# Designing a minibinder against a YgiT-type zinc finger domain

A lysine stands out at this site on the target, a YgiT-type zinc finger domain from Bacillota. In the starting model, its backbone pairs with the 89-residue binder, its side chain lies against aromatic rings, and its charged tip meets an aspartate. Beside it, a binder strand slots between two target strands, with helices covering the seam.

Target sequence: MIKNSFTTHVVNYSNSVIIIKNVPCEECEQCGEIFYTDEVAEQLEKLVEAAKSLLQDISVIDYSKVA

Starting binder: SELRRRLERLIERLREAAERAESPRMRRFLRFLVRMARRNPHLAEEWIDFLEIVLEAIAKSPGGRLIIILGPPNGPEDEEFREALREFQ

Computed backbone of the complex, before any changes:
């Protein structure tokens, strides 16, 4: 059985780690495996690409507050 | 409670990571996380899980960049903690 859930998505790029909190996902209740819809996966790709341009050793971005 | 004990262990790990941090900005960030965690003794499990992931990421990439992106808020307590994170400079 699949349920709607949220997960923290982690991407390693070069010497950087990108951590995205509260990503919507689907979770298998039996095994706990996480799946993203195509729409969410596309949004994640865009966020990760934008994050690669950040130069500070620690950056905190609130996606919900971007105008 | 069990979550409180997890939080106390997390705070200790954050403090130790701050002491080892070579970047002044990373050290300030980790000390900020310690302060925020101490102010929230009933921090939601999802935030504790998130902070543990942050610690693991720092350990895997010493001296590297860390980018945290906060997705949609998930309730009032989530809003307060993320507001504090936004104040970090």

Every verdict on binding here comes from a prediction, as does every structure, and nothing is measured. Each variant is made from the baseline, meaning the best design so far.

## 1. Phe50Gln and Glu79Asn

Once Phe50Gln and Glu79Asn are introduced, the design is predicted to bind far more weakly. Phe50, on binder helix 3, covers target Thr8, Ile19 and Lys21, whereas glutamine reaches only Lys21. Position 79, on helix 4, has no lasting contact either way. Losing the ring is the likelier cause, although the two changes are not separated. Both are dropped.

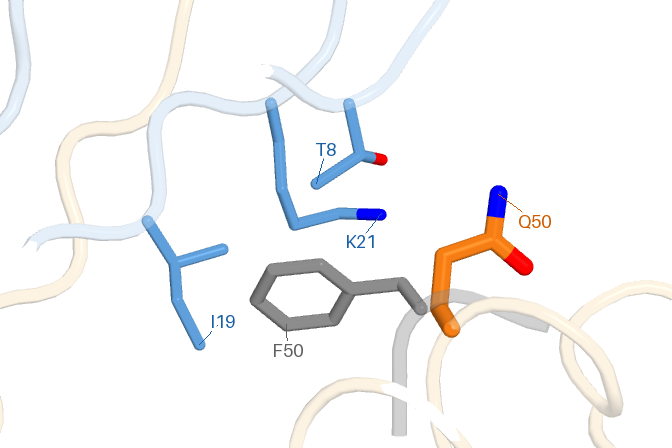
Phe50Gln beside target Thr8, Ile19 and Lys21, with the old side chain gray, the new one orange and target residues blue. Throughout, dashed lines are the polar contacts of just the one model drawn; a bond that most other predictions lack is treated as absent in the text.

## 2. Gly64Ala and Leu66Ile

What Gly64Ala and Leu66Ile do to predicted binding is improve it. In the binder's loop, Ala64 rests against target Asn15, which glycine only grazes, and neighbouring Gly63 gains a backbone hydrogen bond to it. On the strand, Ile66 trades target Ile19 for Val17, keeping its Ile58 contact and backbone pairing. Branching near the backbone generally suits strands, but either change could be responsible. Both join the baseline.

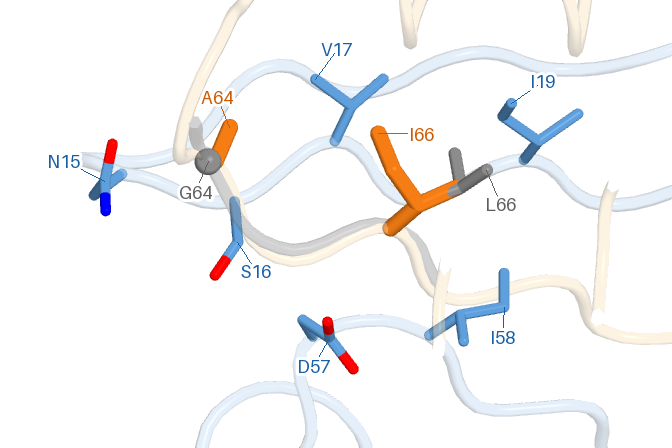
Leu66Ile and Gly64Ala with target Asn15, Ser16, Val17, Ile19, Asp57 and Ile58.

## 3. Phe50Trp

Relative to the baseline, Phe50Trp weakens the modelled association. Tryptophan keeps target Lys21 but loses Thr8 and Ile19, suggesting that the bulkier ring sits less well across the strands in this background. Phe50 stays.

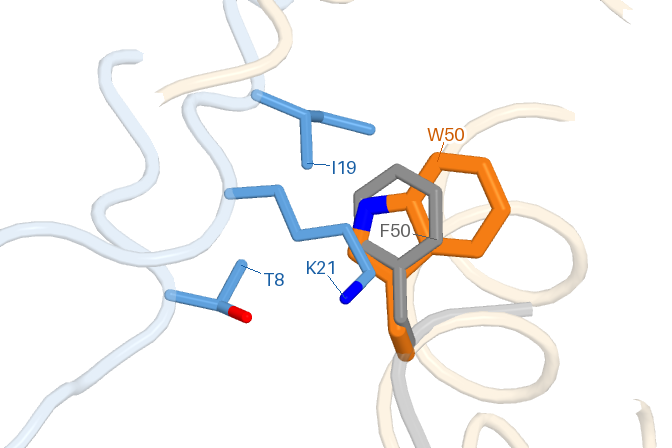
Phe50Trp with target Thr8, Ile19 and Lys21.

## 4. Arg82His

With Arg82His in place, the design becomes a tighter predicted binder. This helix 4 position gives up a salt bridge to target Asp62 and hydrogen-bonds to Lys21 instead. Binder Arg86 also no longer sits near the like-charged target Lys65, while binder Phe50 loses Ile19. The benefit could come from the new bond or from less crowding of positive charges. His82 is carried forward.

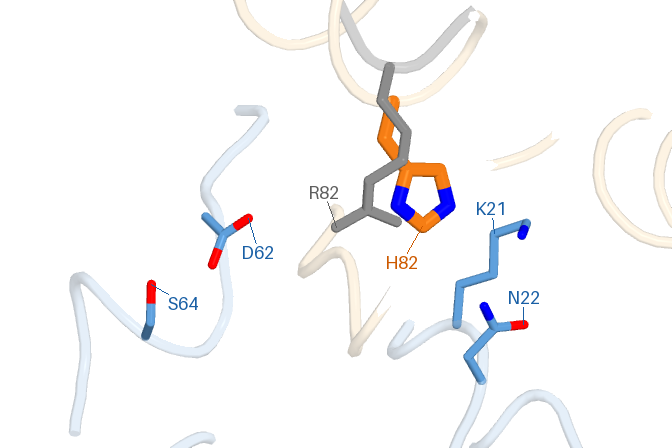
Arg82His with target Lys21, Asn22, Asp62 and Ser64.

## 5. Ser61His

Ser61His does essentially nothing to computed binding. The loop serine only brushes target Val17, while histidine leans on it and hydrogen-bonds to Asn12. These added contacts bring no evident benefit, so Ser61 remains.

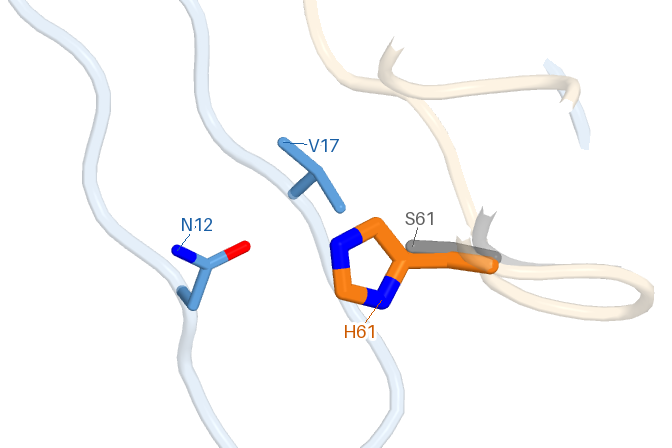
Ser61His with target Asn12 and Val17.

## 6. Phe29Met

Compared with the baseline, Phe29Met greatly weakens the predicted association. Phe29, on helix 2, sits against target Ile58, but methionine lies against Asp57 instead. Binder Arg25 also loses its packing on Ile58, and binder Trp47 and Phe50 come away from target Lys21. The rigid ring plausibly braces the wider interface in a way that a flexible chain cannot. Phe29 stays.

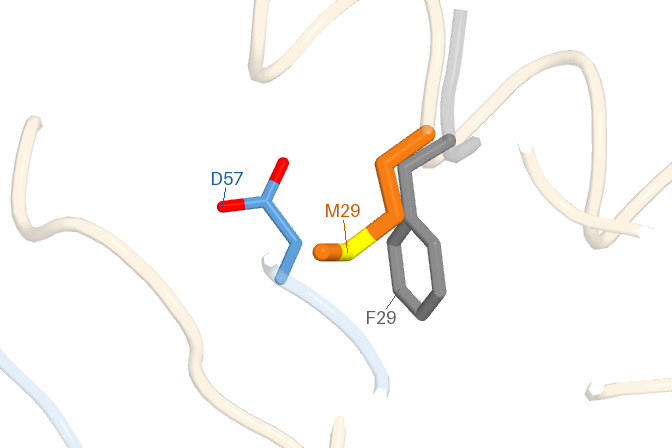
Phe29Met with target Asp57, the old binder overlaid on the new pose.

## 7. Arg65Lys

Once Arg65Lys is introduced, predicted binding is neither tighter nor weaker. This strand position keeps its backbone pairing with target Asn15 and Val17 and its packing on Ser16 and Leu55. Lysine adds contact with Gln56 and moves a hydrogen bond from the backbone of Leu55 to that of Leu54, apparently an even trade. Arg65 is retained.

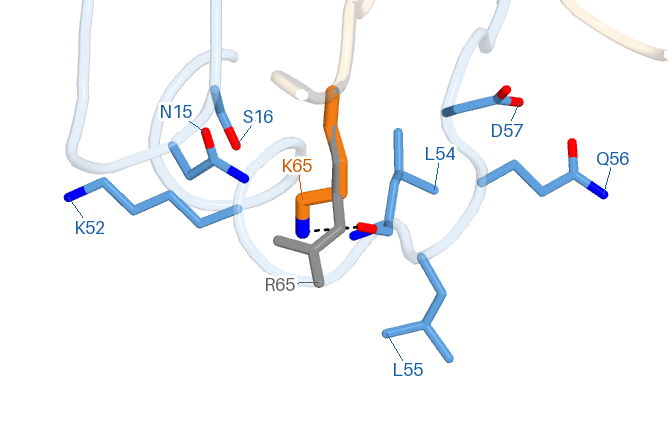
Arg65Lys with target Asn15, Ser16, Leu54, Leu55 and Gln56.

## 8. Asn40His

The Asn40His variant has essentially no effect on modelled binding. Neither residue at this loop position makes lasting contact with the target. Contacts shift elsewhere, around target Asp57 and Lys21, with no net benefit, and the baseline stands.

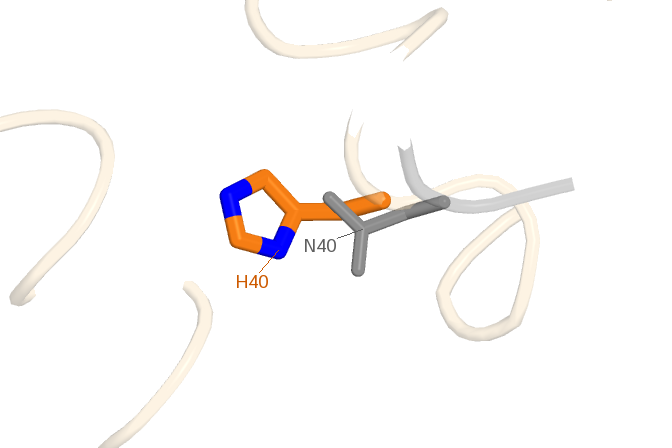
Asn40His, with no target residue near enough to draw.

## 9. Arg86Leu

Relative to the baseline, Arg86Leu strengthens the predicted association. On helix 4, a salt bridge to target Asp62 gives way to packing against Val60, Ile61 and Asp62, and binder Phe50 regains target Thr8. Exposed salt bridges compete with water, so covering this partly hydrophobic strand may be worth more. Leu86 joins the baseline.

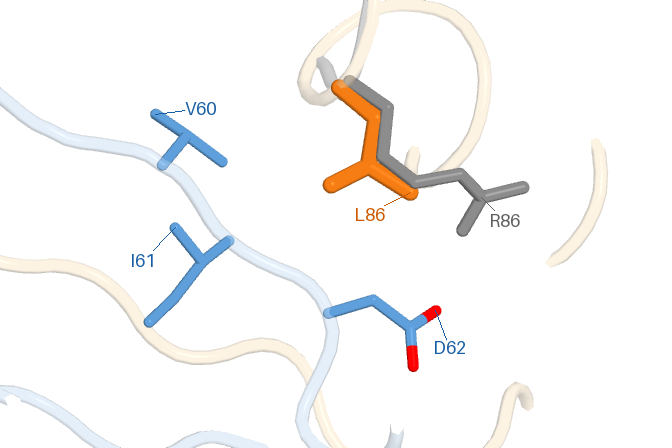
Arg86Leu with target Val60, Ile61 and Asp62.

## 10. Phe50Val

With Phe50Val, the design becomes a much weaker predicted binder. Valine touches target Ile19 and Lys21 but misses Thr8. Binder Ile53, Ile66 and Ile68 also lose their packing on target Thr8, Val17 and Val60, respectively. Hydrophobicity alone seems insufficient here without the reach of a ring. The change is dropped.

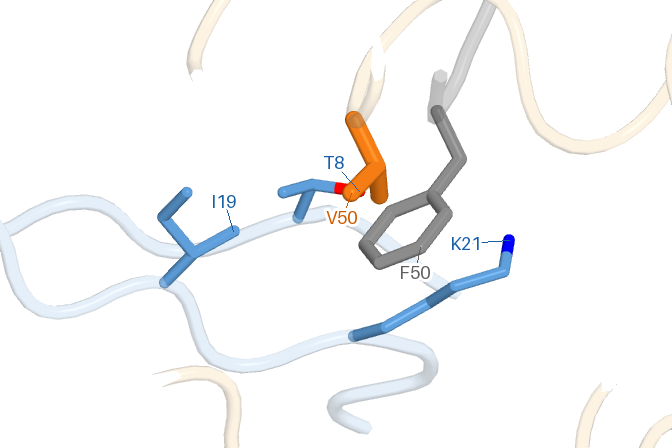
Phe50Val with target Thr8, Ile19 and Lys21.

## 11. Arg65Leu

What Arg65Leu does to expected binding is essentially nothing. Leucine loses the hydrogen bond to the backbone of target Leu55, but preserves the strand pairing and the packing on Ser16 and Leu55. That suggests the positive charge is dispensable. The baseline keeps Arg65.

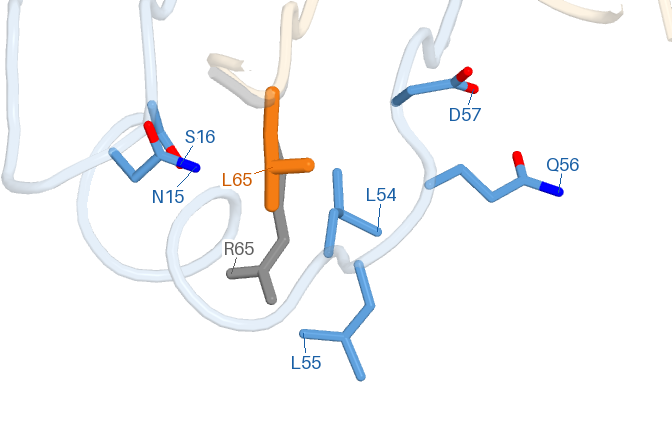
Arg65Leu with target Asn15, Ser16, Leu54, Leu55, Gln56 and Asp57.

## 12. Arg65Asn and Pro72Val

Against the baseline, Arg65Asn with Pro72Val sharply weakens the computed association. Asn65 keeps the strand pairing but leaves target Leu55 for Asp57, hydrogen-bonding to the backbones of Gln56 and Ile58. In the loop after the strand, Val72 keeps the backbone bond to target Asn22 but swaps Tyr63 for Ser64.

Both ends of the strand thus lose a large packing partner, and the loop loses proline's rigidity. Either change could account for the decline, and neither is kept.

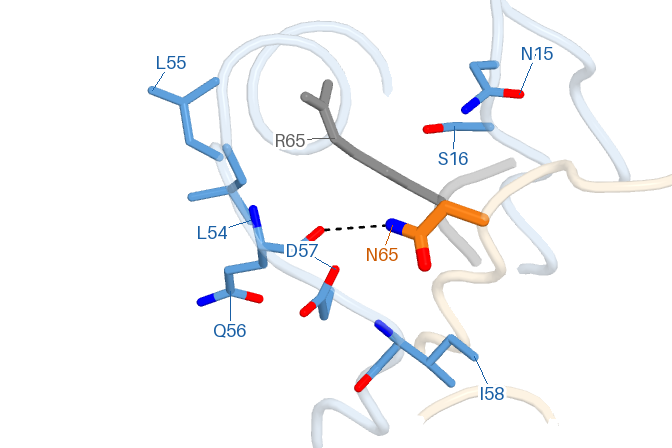
Arg65Asn with target Asn15, Ser16, Leu55, Gln56, Asp57 and Ile58.

## 13. Ser23Thr

Once Ser23Thr is introduced, the design is predicted to bind about as well as before. Both side chains offer a hydroxyl, and this loop position keeps its hydrogen bond to target Asp57. Threonine's extra packing there seems to add little, so Ser23 stays.

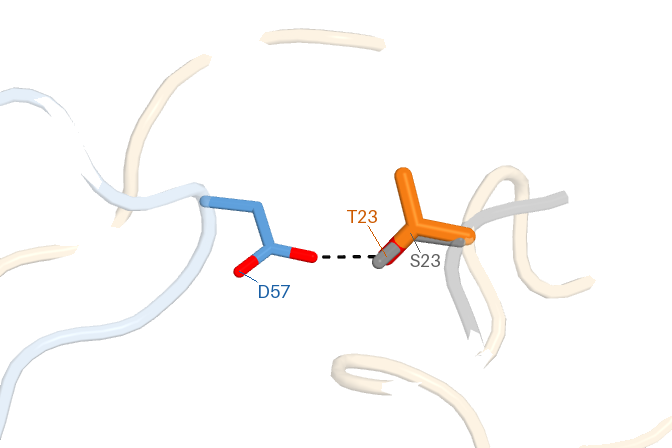
Ser23Thr with target Asp57.

## 14. His82Gln

His82Gln leaves predicted binding essentially unchanged. Histidine's hydrogen bond and packing with target Lys21 disappear, and glutamine only skims Asn22. Binder Glu46 gains a salt bridge to Lys21, which may compensate. Alternatively, the earlier gain at position 82 may owe more to removing arginine than to adding histidine. His82 remains.

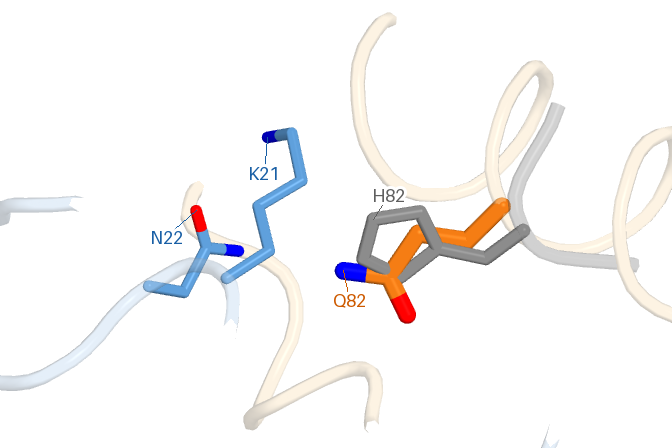
His82Gln with target Lys21 and Asn22.

## 15. Pro72Gly and His82Leu

Relative to the baseline, Pro72Gly with His82Leu weakens the modelled association. Gly72 scarcely reaches target Asn22 and Tyr63, both engaged by proline, and Leu82 loses hold of Lys21. That lysine also loses its backbone pairing with binder Gly71 and its salt bridge to binder Asp78. A more flexible loop may fray the strand's end, though leucine's share is not isolated. Both changes are dropped.

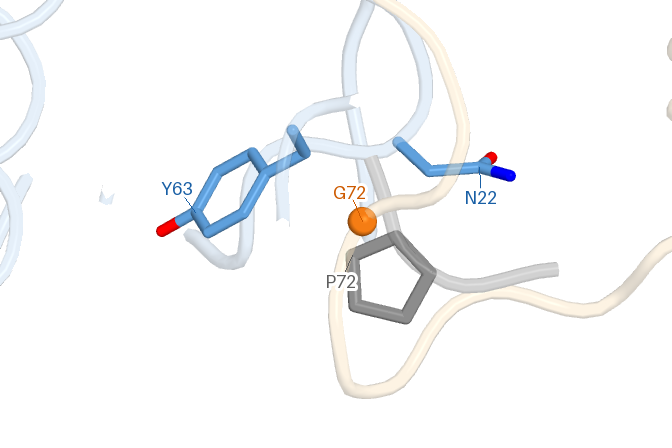
Pro72Gly with target Asn22 and Tyr63.

## 16. Phe50Trp

When Phe50Trp is introduced into the present baseline, predicted binding is neither tighter nor weaker. Unlike in variant 3, tryptophan holds both target Thr8 and Lys21. The binder now carries His82 and Leu86, so tolerance of the larger ring may depend on background, although the contacts do not show how. Phe50 stays.

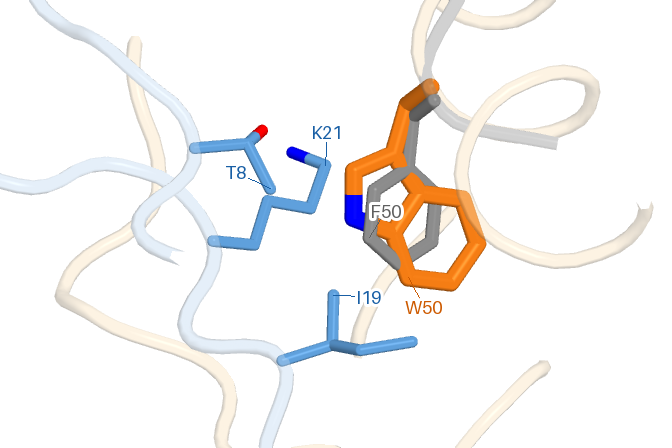
Phe50Trp with target Thr8, Ile19 and Lys21.

## What the target wants from a binder

The best design is variant 9, which combines Gly64Ala, Leu66Ile, Arg82His and Arg86Leu. It is predicted to bind far better than the start, with a confidently modelled interface.

Final binder: SELRRRLERLIERLREAAERAESPRMRRFLRFLVRMARRNPHLAEEWIDFLEIVLEAIAKSPGARIIIILGPPNGPEDEEFHEALLEFQ

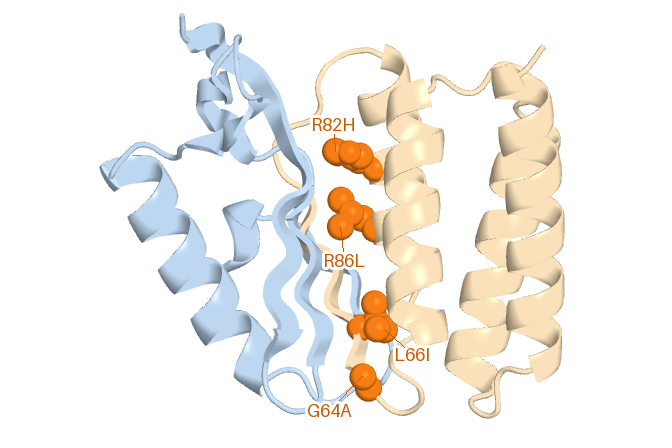
The whole final complex, with the target pale blue, the binder pale orange and side chains that differ from the start as orange spheres.

The predictions favor a binder whose residues 65 to 71 pair backbones with the target on both sides, along Asn15 to Lys21 and Asp57 to Tyr63. Isoleucines at binder positions 66 to 69 and leucine at 70 supply the hydrophobic packing. Position 65 accepts arginine, lysine or leucine, all of which reach target Leu55. Ala64 with Ile66 is favored at one end of the strand, and Pro72 is worth keeping at the other, although it is only replaced alongside other changes.

On the binder's helices, the models favor phenylalanine at 29 against target Ile58, an aromatic ring at 50 across target Thr8 and Lys21, and leucine at 86 over target Val60 and Ile61. Phenylalanine is more dependable than tryptophan at 50, and histidine or glutamine suits 82. The predictions argue against trading those rings for small, flexible or polar side chains, and against keeping arginine at 82 or 86 just for a salt bridge to target Asp62.